An acidic protein surface with exposed aromatic rings poses a double problem: a binder has to cover the rings while offering the nearby charges and backbone groups something in exchange for their water. The site considered here, on a barstar family protein from Brevundimonas sp., was such a surface.

Target sequence, possibly one domain of the protein: MPLRLEIESGKIDGLEDVHDLVAELPGLPIWFGRNLDALSELAYFVKEPLDIVLINSSALERRLGRRDYKALMSTLEDIRDSPNDDPNWQPVTLTLTPLRR

Starting minibinder, 93 residues: SEKAERRLKRILREVLPELMDEILAQAKPILAAGRADEVDLEIRATTPEGNRVTLTATHDGKYVVVRAVIEDPEGDTASVTYDVLIRDILALN

Folding the sequences together gives this model.
């Protein structure tokens, strides 16, 4: 059964909130970095397939600001799309659900 | 190159848990003594293939920032940075 990372945009006030959610995933080392550079490696460290779900994703830019939003989305898309030939790299899906006001 | 960087990052990920445990074990007593601003640590290792790995640890706010750099014998490099909460370091056994 895939691991699930739910990012509820209405509960996000900064990248630290995203890193708090990531830290709840089972099996990560306690030292797993709370930064986007480390996040880009997430698929290696989770050891199981991962579904990332952004709830109310249309609101996320407003919640994070443009710079952090673009950096986060670029990181998540790279995880999803990475043509990584590492046999330990887990498959990742990224699902966005648009915000209803 | 991107190909060399991906290869080096893969090698780094494989050796990183042991090296991270080592540098954080060095940081923990300094942090526990309330001397976070004195955290300025470095460890070095060499893989059997001759890749040189350097970890550095410094204090930044509520984090210890660990930078890991790997260099192969050809001089190609890759790096990754981990912002690790001081609270989590203090909780290590």
């Amino acid at each position: 059964m895939p691991l699930r990372l739910e990012i509820e945009s209405g509960k996000i006030d900064g990248l630290e909130d995203v890193h708090d959610l990531v830290a709840e995933l089972p099996g990560l080392p306690i030292w797993f970095g709370r930064n986007l550079d480390a996040l880009s490696e997430l698929a290696y460290f989770v050891k199981e397939p991962l579904d990332i779900v952004l709830i109310n994703s249309s609101a996320l830019e407003r919640r994070l600001g443009r710079r952090d939003y673009k950096a986060l989305m670029s990181t998540l898309e790279d995880i999803r799309d990475s043509p990584n030939d590492d046999p330990n790299w887990q498959p990742v899906t990224l699902t966005l659900t648009p915000l209803r006001r | 190159s991107e190909k060399a960087e991906r290869r080096l990052k893969r090698i780094l990920r494989e050796v990183l848990p042991e090296l991270m445990d080592e540098i954080l074990a060095q940081a923990k007593p300094i942090l526990a003594a309330g001397r976070a601003d004195e955290v300025d640590l470095e460890i070095r290792a060499t893989t059997p293939e001759g890749n040189r790995v350097t970890l550095t640890a410094t204090h930044d706010g509520k984090y210890v920032v660990v930078r890991a750099v790997i260099e192969d014998p050809e001089g190609d490099t890759a790096s990754v940075t981990y912002d690790v909460l001081i609270r989590d370091i203090l909780a290590l056994n």

All structures were computed, and each mutation's effect was inferred from the predicted interface rather than measured. Each round mutated the reference, meaning the best binder so far.

## Round 1: Arg10Lys and Leu16Ala

Arg10Lys with Leu16Ala brought a steep decline in predicted affinity from the starting reference. In the binder's first helix, Arg10 had formed a salt bridge with target Asp85 and rested against Asp86, while Leu16 had touched target Trp31. The mutant could not be placed reliably. Both side chains became shorter, so either may have fallen short of its partners.

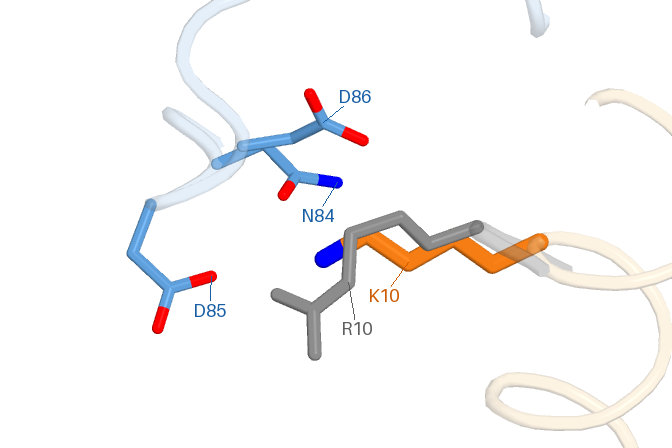
Arg10Lys, with the old side chain in gray, the new one in orange, and target Asn84, Asp85 and Asp86 in blue. Here and below, any dashes link polar atoms that lie close in one sampled model; the description keeps to bonds found in a majority of the models.

## Round 2: Arg10Ile and Met20Phe

The Arg10Ile and Met20Phe variant was predicted to bind far less strongly than the reference. No dependable binding arrangement emerged. Isoleucine could not replace the salt bridge to target Asp85, and a rigid phenylalanine may have fitted target Trp31 less well than flexible methionine, but the effects could not be separated.

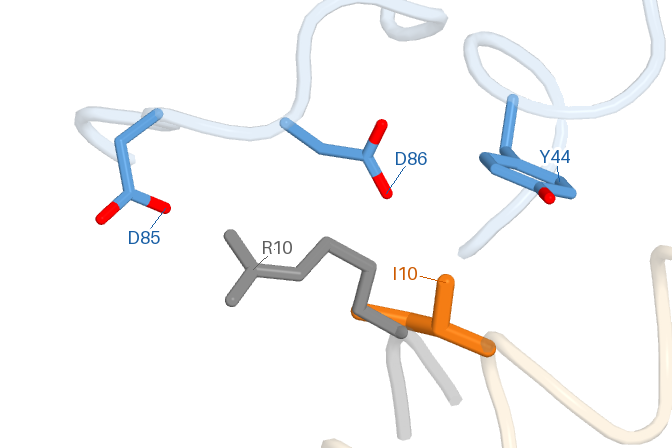
Arg10Ile beside target Tyr44, Asp85 and Asp86.

## Round 3: Lys9Asp

Lys9Asp was evaluated, and the prediction was strongly unfavorable. Lys9, in the first helix, had only grazed target Glu41, so its contacts hardly explained why the mutant's placement became uncertain. Reversing a charge beside an acidic surface may have introduced repulsion.

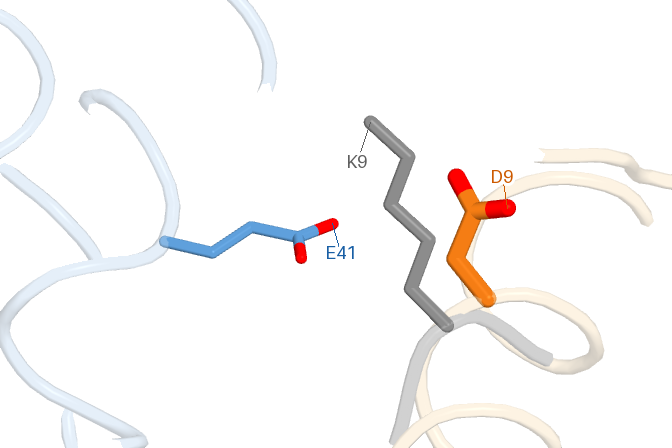
Lys9Asp near target Glu41.

## Round 4: Tyr63Arg

With Tyr63Arg, computed affinity fell far below the reference. This loop tyrosine had hydrogen-bonded to target Glu16 and lain against Arg34. Arginine kept neither contact and put a positive charge near Arg34, probably repelling it. The salt bridge from binder Lys62 to Glu16 also disappeared, and new contacts elsewhere evidently did not compensate.

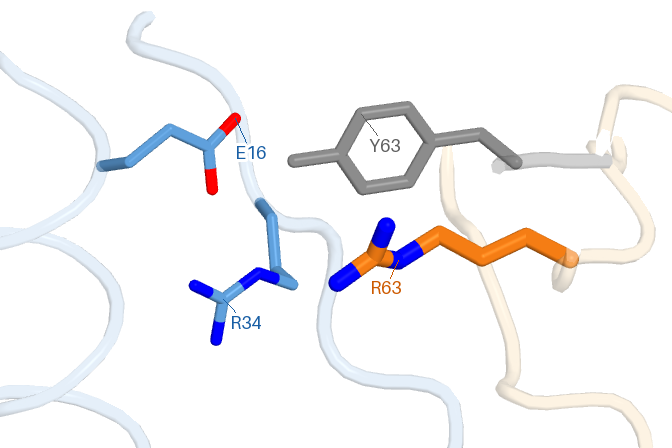
Tyr63Arg with target Glu16 and Arg34.

## Round 5: Lys9Leu and Arg10His

In the model, Lys9Leu with Arg10His seemed to bind much more weakly than the reference. The complex was too uncertain to read. Leucine is neutral and histidine mostly so, suggesting that the helix lost attraction to target Glu41, Asp85 and Asp86, though neither mutation could be singled out.

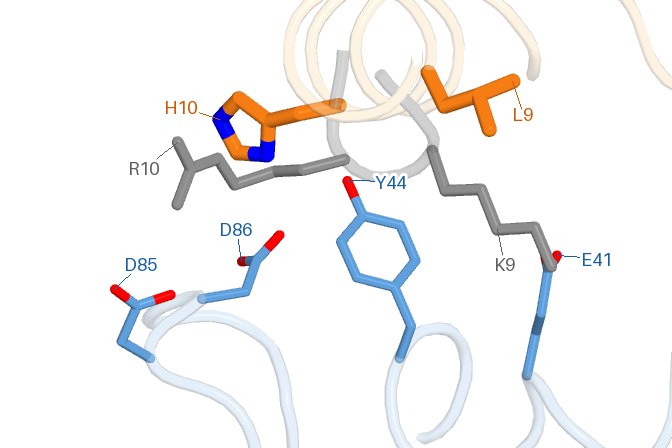
Lys9Leu and Arg10His with target Glu41, Tyr44, Asp85 and Asp86.

## Round 6: Lys9Asn

For Lys9Asn, the computed verdict was strongly unfavorable. Again the binder found no reliable position. Since a neutral amide failed as aspartate had, the likelier common cause was loss of lysine's positive charge near target Glu41, despite their marginal contact.

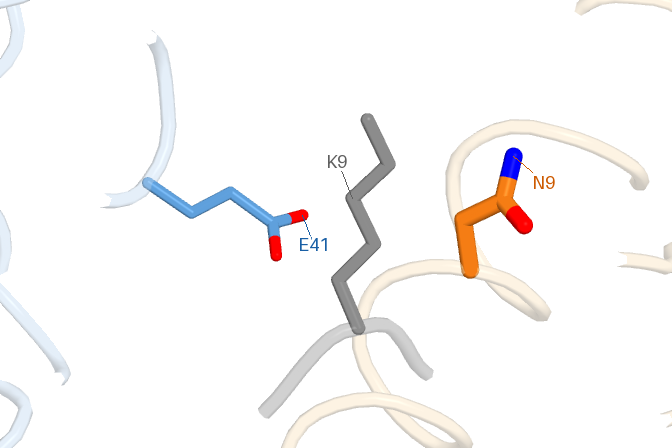
Lys9Asn near target Glu41.

## Round 7: Lys62Arg

Lys62Arg left predicted affinity about level with the reference and was not kept. Arginine preserved this loop's salt bridge to target Glu16, suggesting that either positive group could serve.

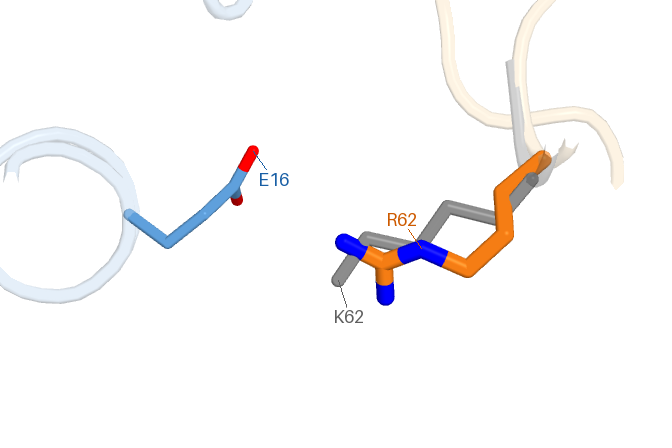
Lys62Arg with target Glu16.

## Round 8: Val80Gln and Asp83Ser

The Val80Gln and Asp83Ser variant was expected to bind far less strongly than the reference. In the binder's fourth strand, Gln80 hydrogen-bonded to target Asp37, which valine had scarcely reached. However, Asp83 had made backbone hydrogen bonds with target Arg34 and Asn35 and rested against the latter, whereas Ser83 held no lasting contact. Binder Arg13 also lost its salt bridge to target Asp86. These losses plausibly outweighed the new bond.

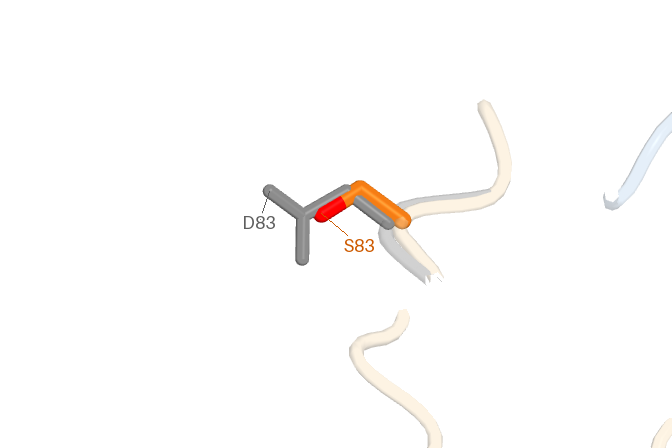
Asp83Ser, with the old binder laid onto the new pose and no target residue near enough to draw.

## Round 9: Arg13Gln and Tyr63Glu

Arg13Gln with Tyr63Glu drew a strongly unfavorable prediction. From the first helix, Arg13 had formed salt bridges with target Glu41 and Asp86 and leaned against Tyr44 and Trp89. Glutamine removed that charge, while Glu63 put an acid where tyrosine had bonded to target Glu16. Either could have hurt, and no trustworthy complex emerged to inspect.

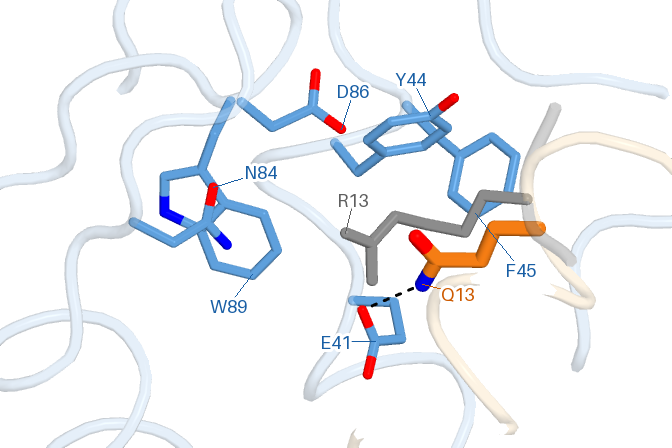
Arg13Gln among target Glu41, Tyr44, Asp86 and Trp89.

## Round 10: Asp83Asn

Asp83Asn produced no real departure from the reference in computed affinity, so the starting design stayed. Asparagine, similar in shape to aspartate, retained the backbone bonds to target Arg34 and Asn35. The negative charge therefore appeared dispensable.

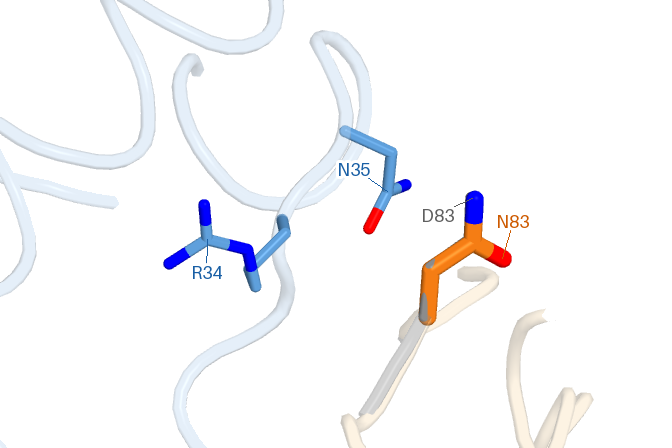
Asp83Asn beside target Arg34 and Asn35.

## Round 11: Arg13Ile and Leu16His

As modelled, Arg13Ile with Leu16His appeared to bind much less strongly than the reference. Its position on the target was unresolved. Isoleucine could not pair with target Glu41 or Asp86, and histidine offered target Trp31 a more polar neighbor than leucine. Either change, or both, could have been responsible.

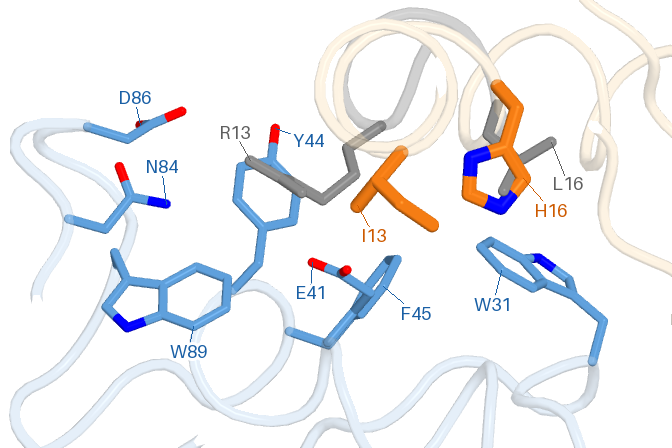
Arg13Ile and Leu16His with target Trp31, Glu41, Tyr44, Asp86 and Trp89.

## Round 12: Val80Gln and Asp83Asn

Val80Gln with Asp83Asn received a favorable prediction and became the new reference. Gln80 reached further than valine, lying against target Asp37 and Glu41 and hydrogen-bonding to the latter, as binder Tyr82 now did too. Asn83 shifted its bonds to the backbone of target Gly33 and Arg34. The gain came despite binder Arg87 approaching the like charge of Arg34.

Since Asp83Asn alone had been neutral, glutamine appeared to supply the benefit, at least alongside Asn83. The round 8 variant differed from this one only by having Ser83, which implicated serine in that decline.

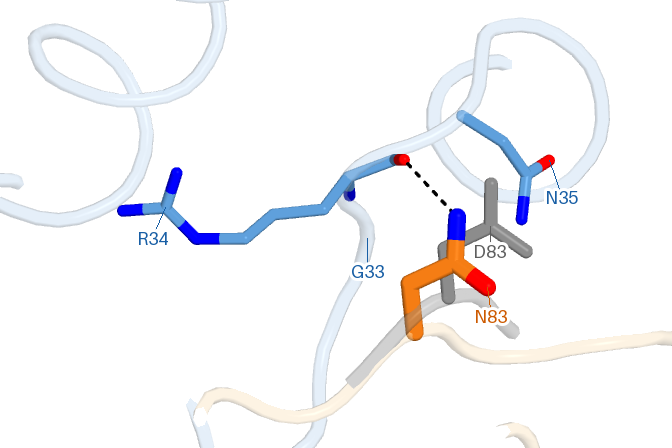
Asp83Asn with target Gly33, Arg34 and Asn35.

## Round 13: Tyr82Asn

Tyr82Asn improved predicted affinity over the reference and was carried forward with Gln80 and Asn83. On the fourth strand, tyrosine had touched target Trp31 and Ala38 and bonded to Glu41, whereas asparagine sat against Trp31 and Gly33. Binder Gln80 also lost its hold on Glu41. The contacts did not readily explain the gain, though a smaller residue may have fitted the target loop more comfortably.

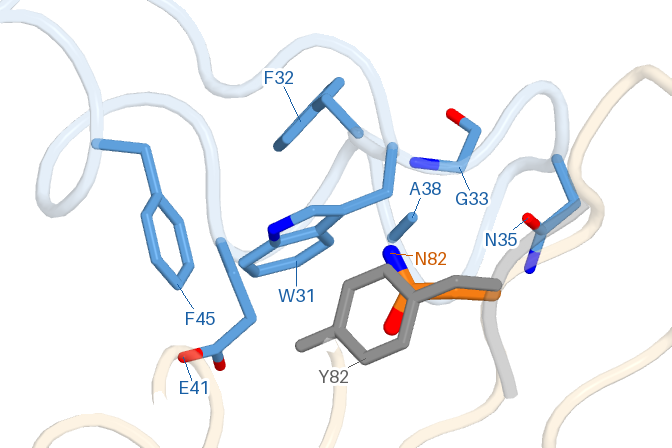
Tyr82Asn among target Trp31, Gly33, Ala38 and Glu41.

## Round 14: Arg13Glu

The Arg13Glu variant was predicted to bind less strongly than the updated reference and was set aside. Glutamate lay against target Tyr44 and Phe45, but gave up the salt bridges to Glu41 and Asp86 and placed a negative charge beside Glu41. Packing apparently could not replace charge complementarity.

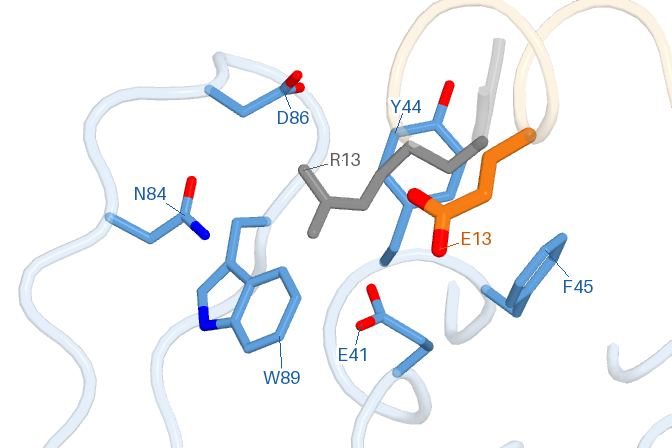
Arg13Glu with target Glu41, Tyr44, Phe45 and Asp86.

## Round 15: Leu24Lys

Leu24Lys was assessed, and the computed effect was strongly unfavorable. Leu24, in the first helix, had helped cover target Trp31, while lysine made no persistent contact. Binder Arg10 gained a salt bridge to target Asp86, but the lost hydrophobic cover seemed to matter more.

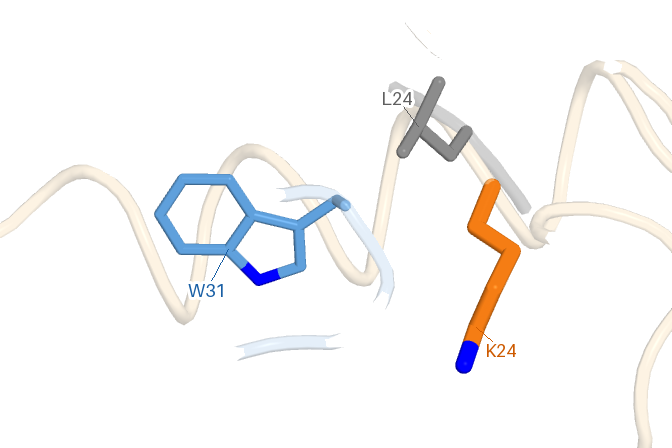
Leu24Lys near target Trp31.

## Round 16: Arg13Trp and Asn83Trp

Arg13Trp with Asn83Trp sent predicted affinity far below the reference. Trp13 rested on target Glu41, Tyr44 and Phe45 without arginine's salt bridges, and Trp83 lost the backbone bonds that asparagine had made to target Arg34 and Asn35 in this reference. Binder Gln80 also left target Asp37. Lost charge pairing and a displaced strand may both have contributed.

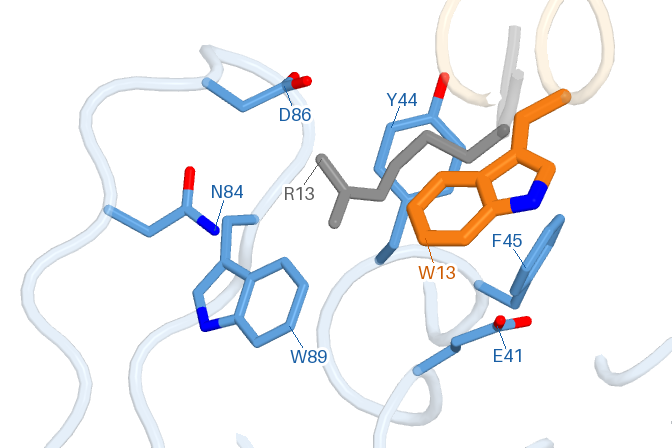
Arg13Trp among target Glu41, Tyr44, Phe45, Asp86 and Trp89.

## What the target wanted

The best design came from round 13. It carried Val80Gln, Tyr82Asn and Asp83Asn, and was predicted to bind far better than the start.

Final sequence: SEKAERRLKRILREVLPELMDEILAQAKPILAAGRADEVDLEIRATTPEGNRVTLTATHDGKYVVVRAVIEDPEGDTASQTNNVLIRDILALN

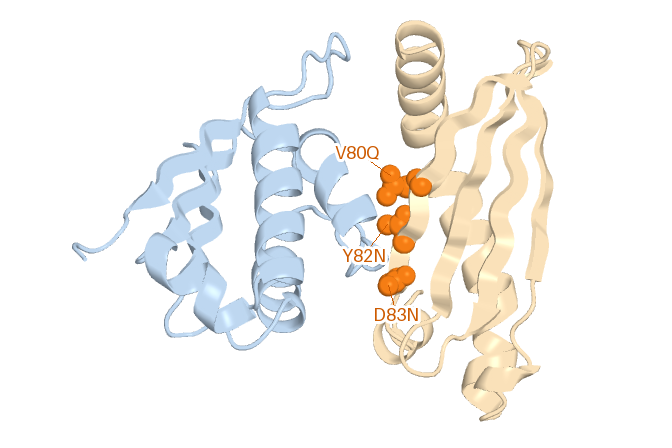
The final complex, with the target in pale blue, the binder in pale orange and the side chains changed from the start as orange spheres.

On the binder's first helix, the predictions favored Lys9, Arg10 and Arg13, which in the final complex formed salt bridges across target Glu41, Asp85 and Asp86. They also favored nonpolar cover for target Trp31, supplied by Leu16, Pro17, Met20 and Leu24, with Val84 from the strand. Of these positions, only 9, 13 and 24 were mutated alone, so the evidence was firmest there.

In the binder loop facing target Glu16 and Arg34, the predictions accepted lysine or arginine at 62 and preferred tyrosine to arginine at 63. Along the fourth strand they favored amides: glutamine at 80 against target Asp37, compact asparagine at 82, and asparagine at 83, where aspartate had also supported backbone pairing with the target loop. They disfavored removing or reversing the helix's positive charges, putting a charge into the patch around Trp31, and disturbing that backbone pairing.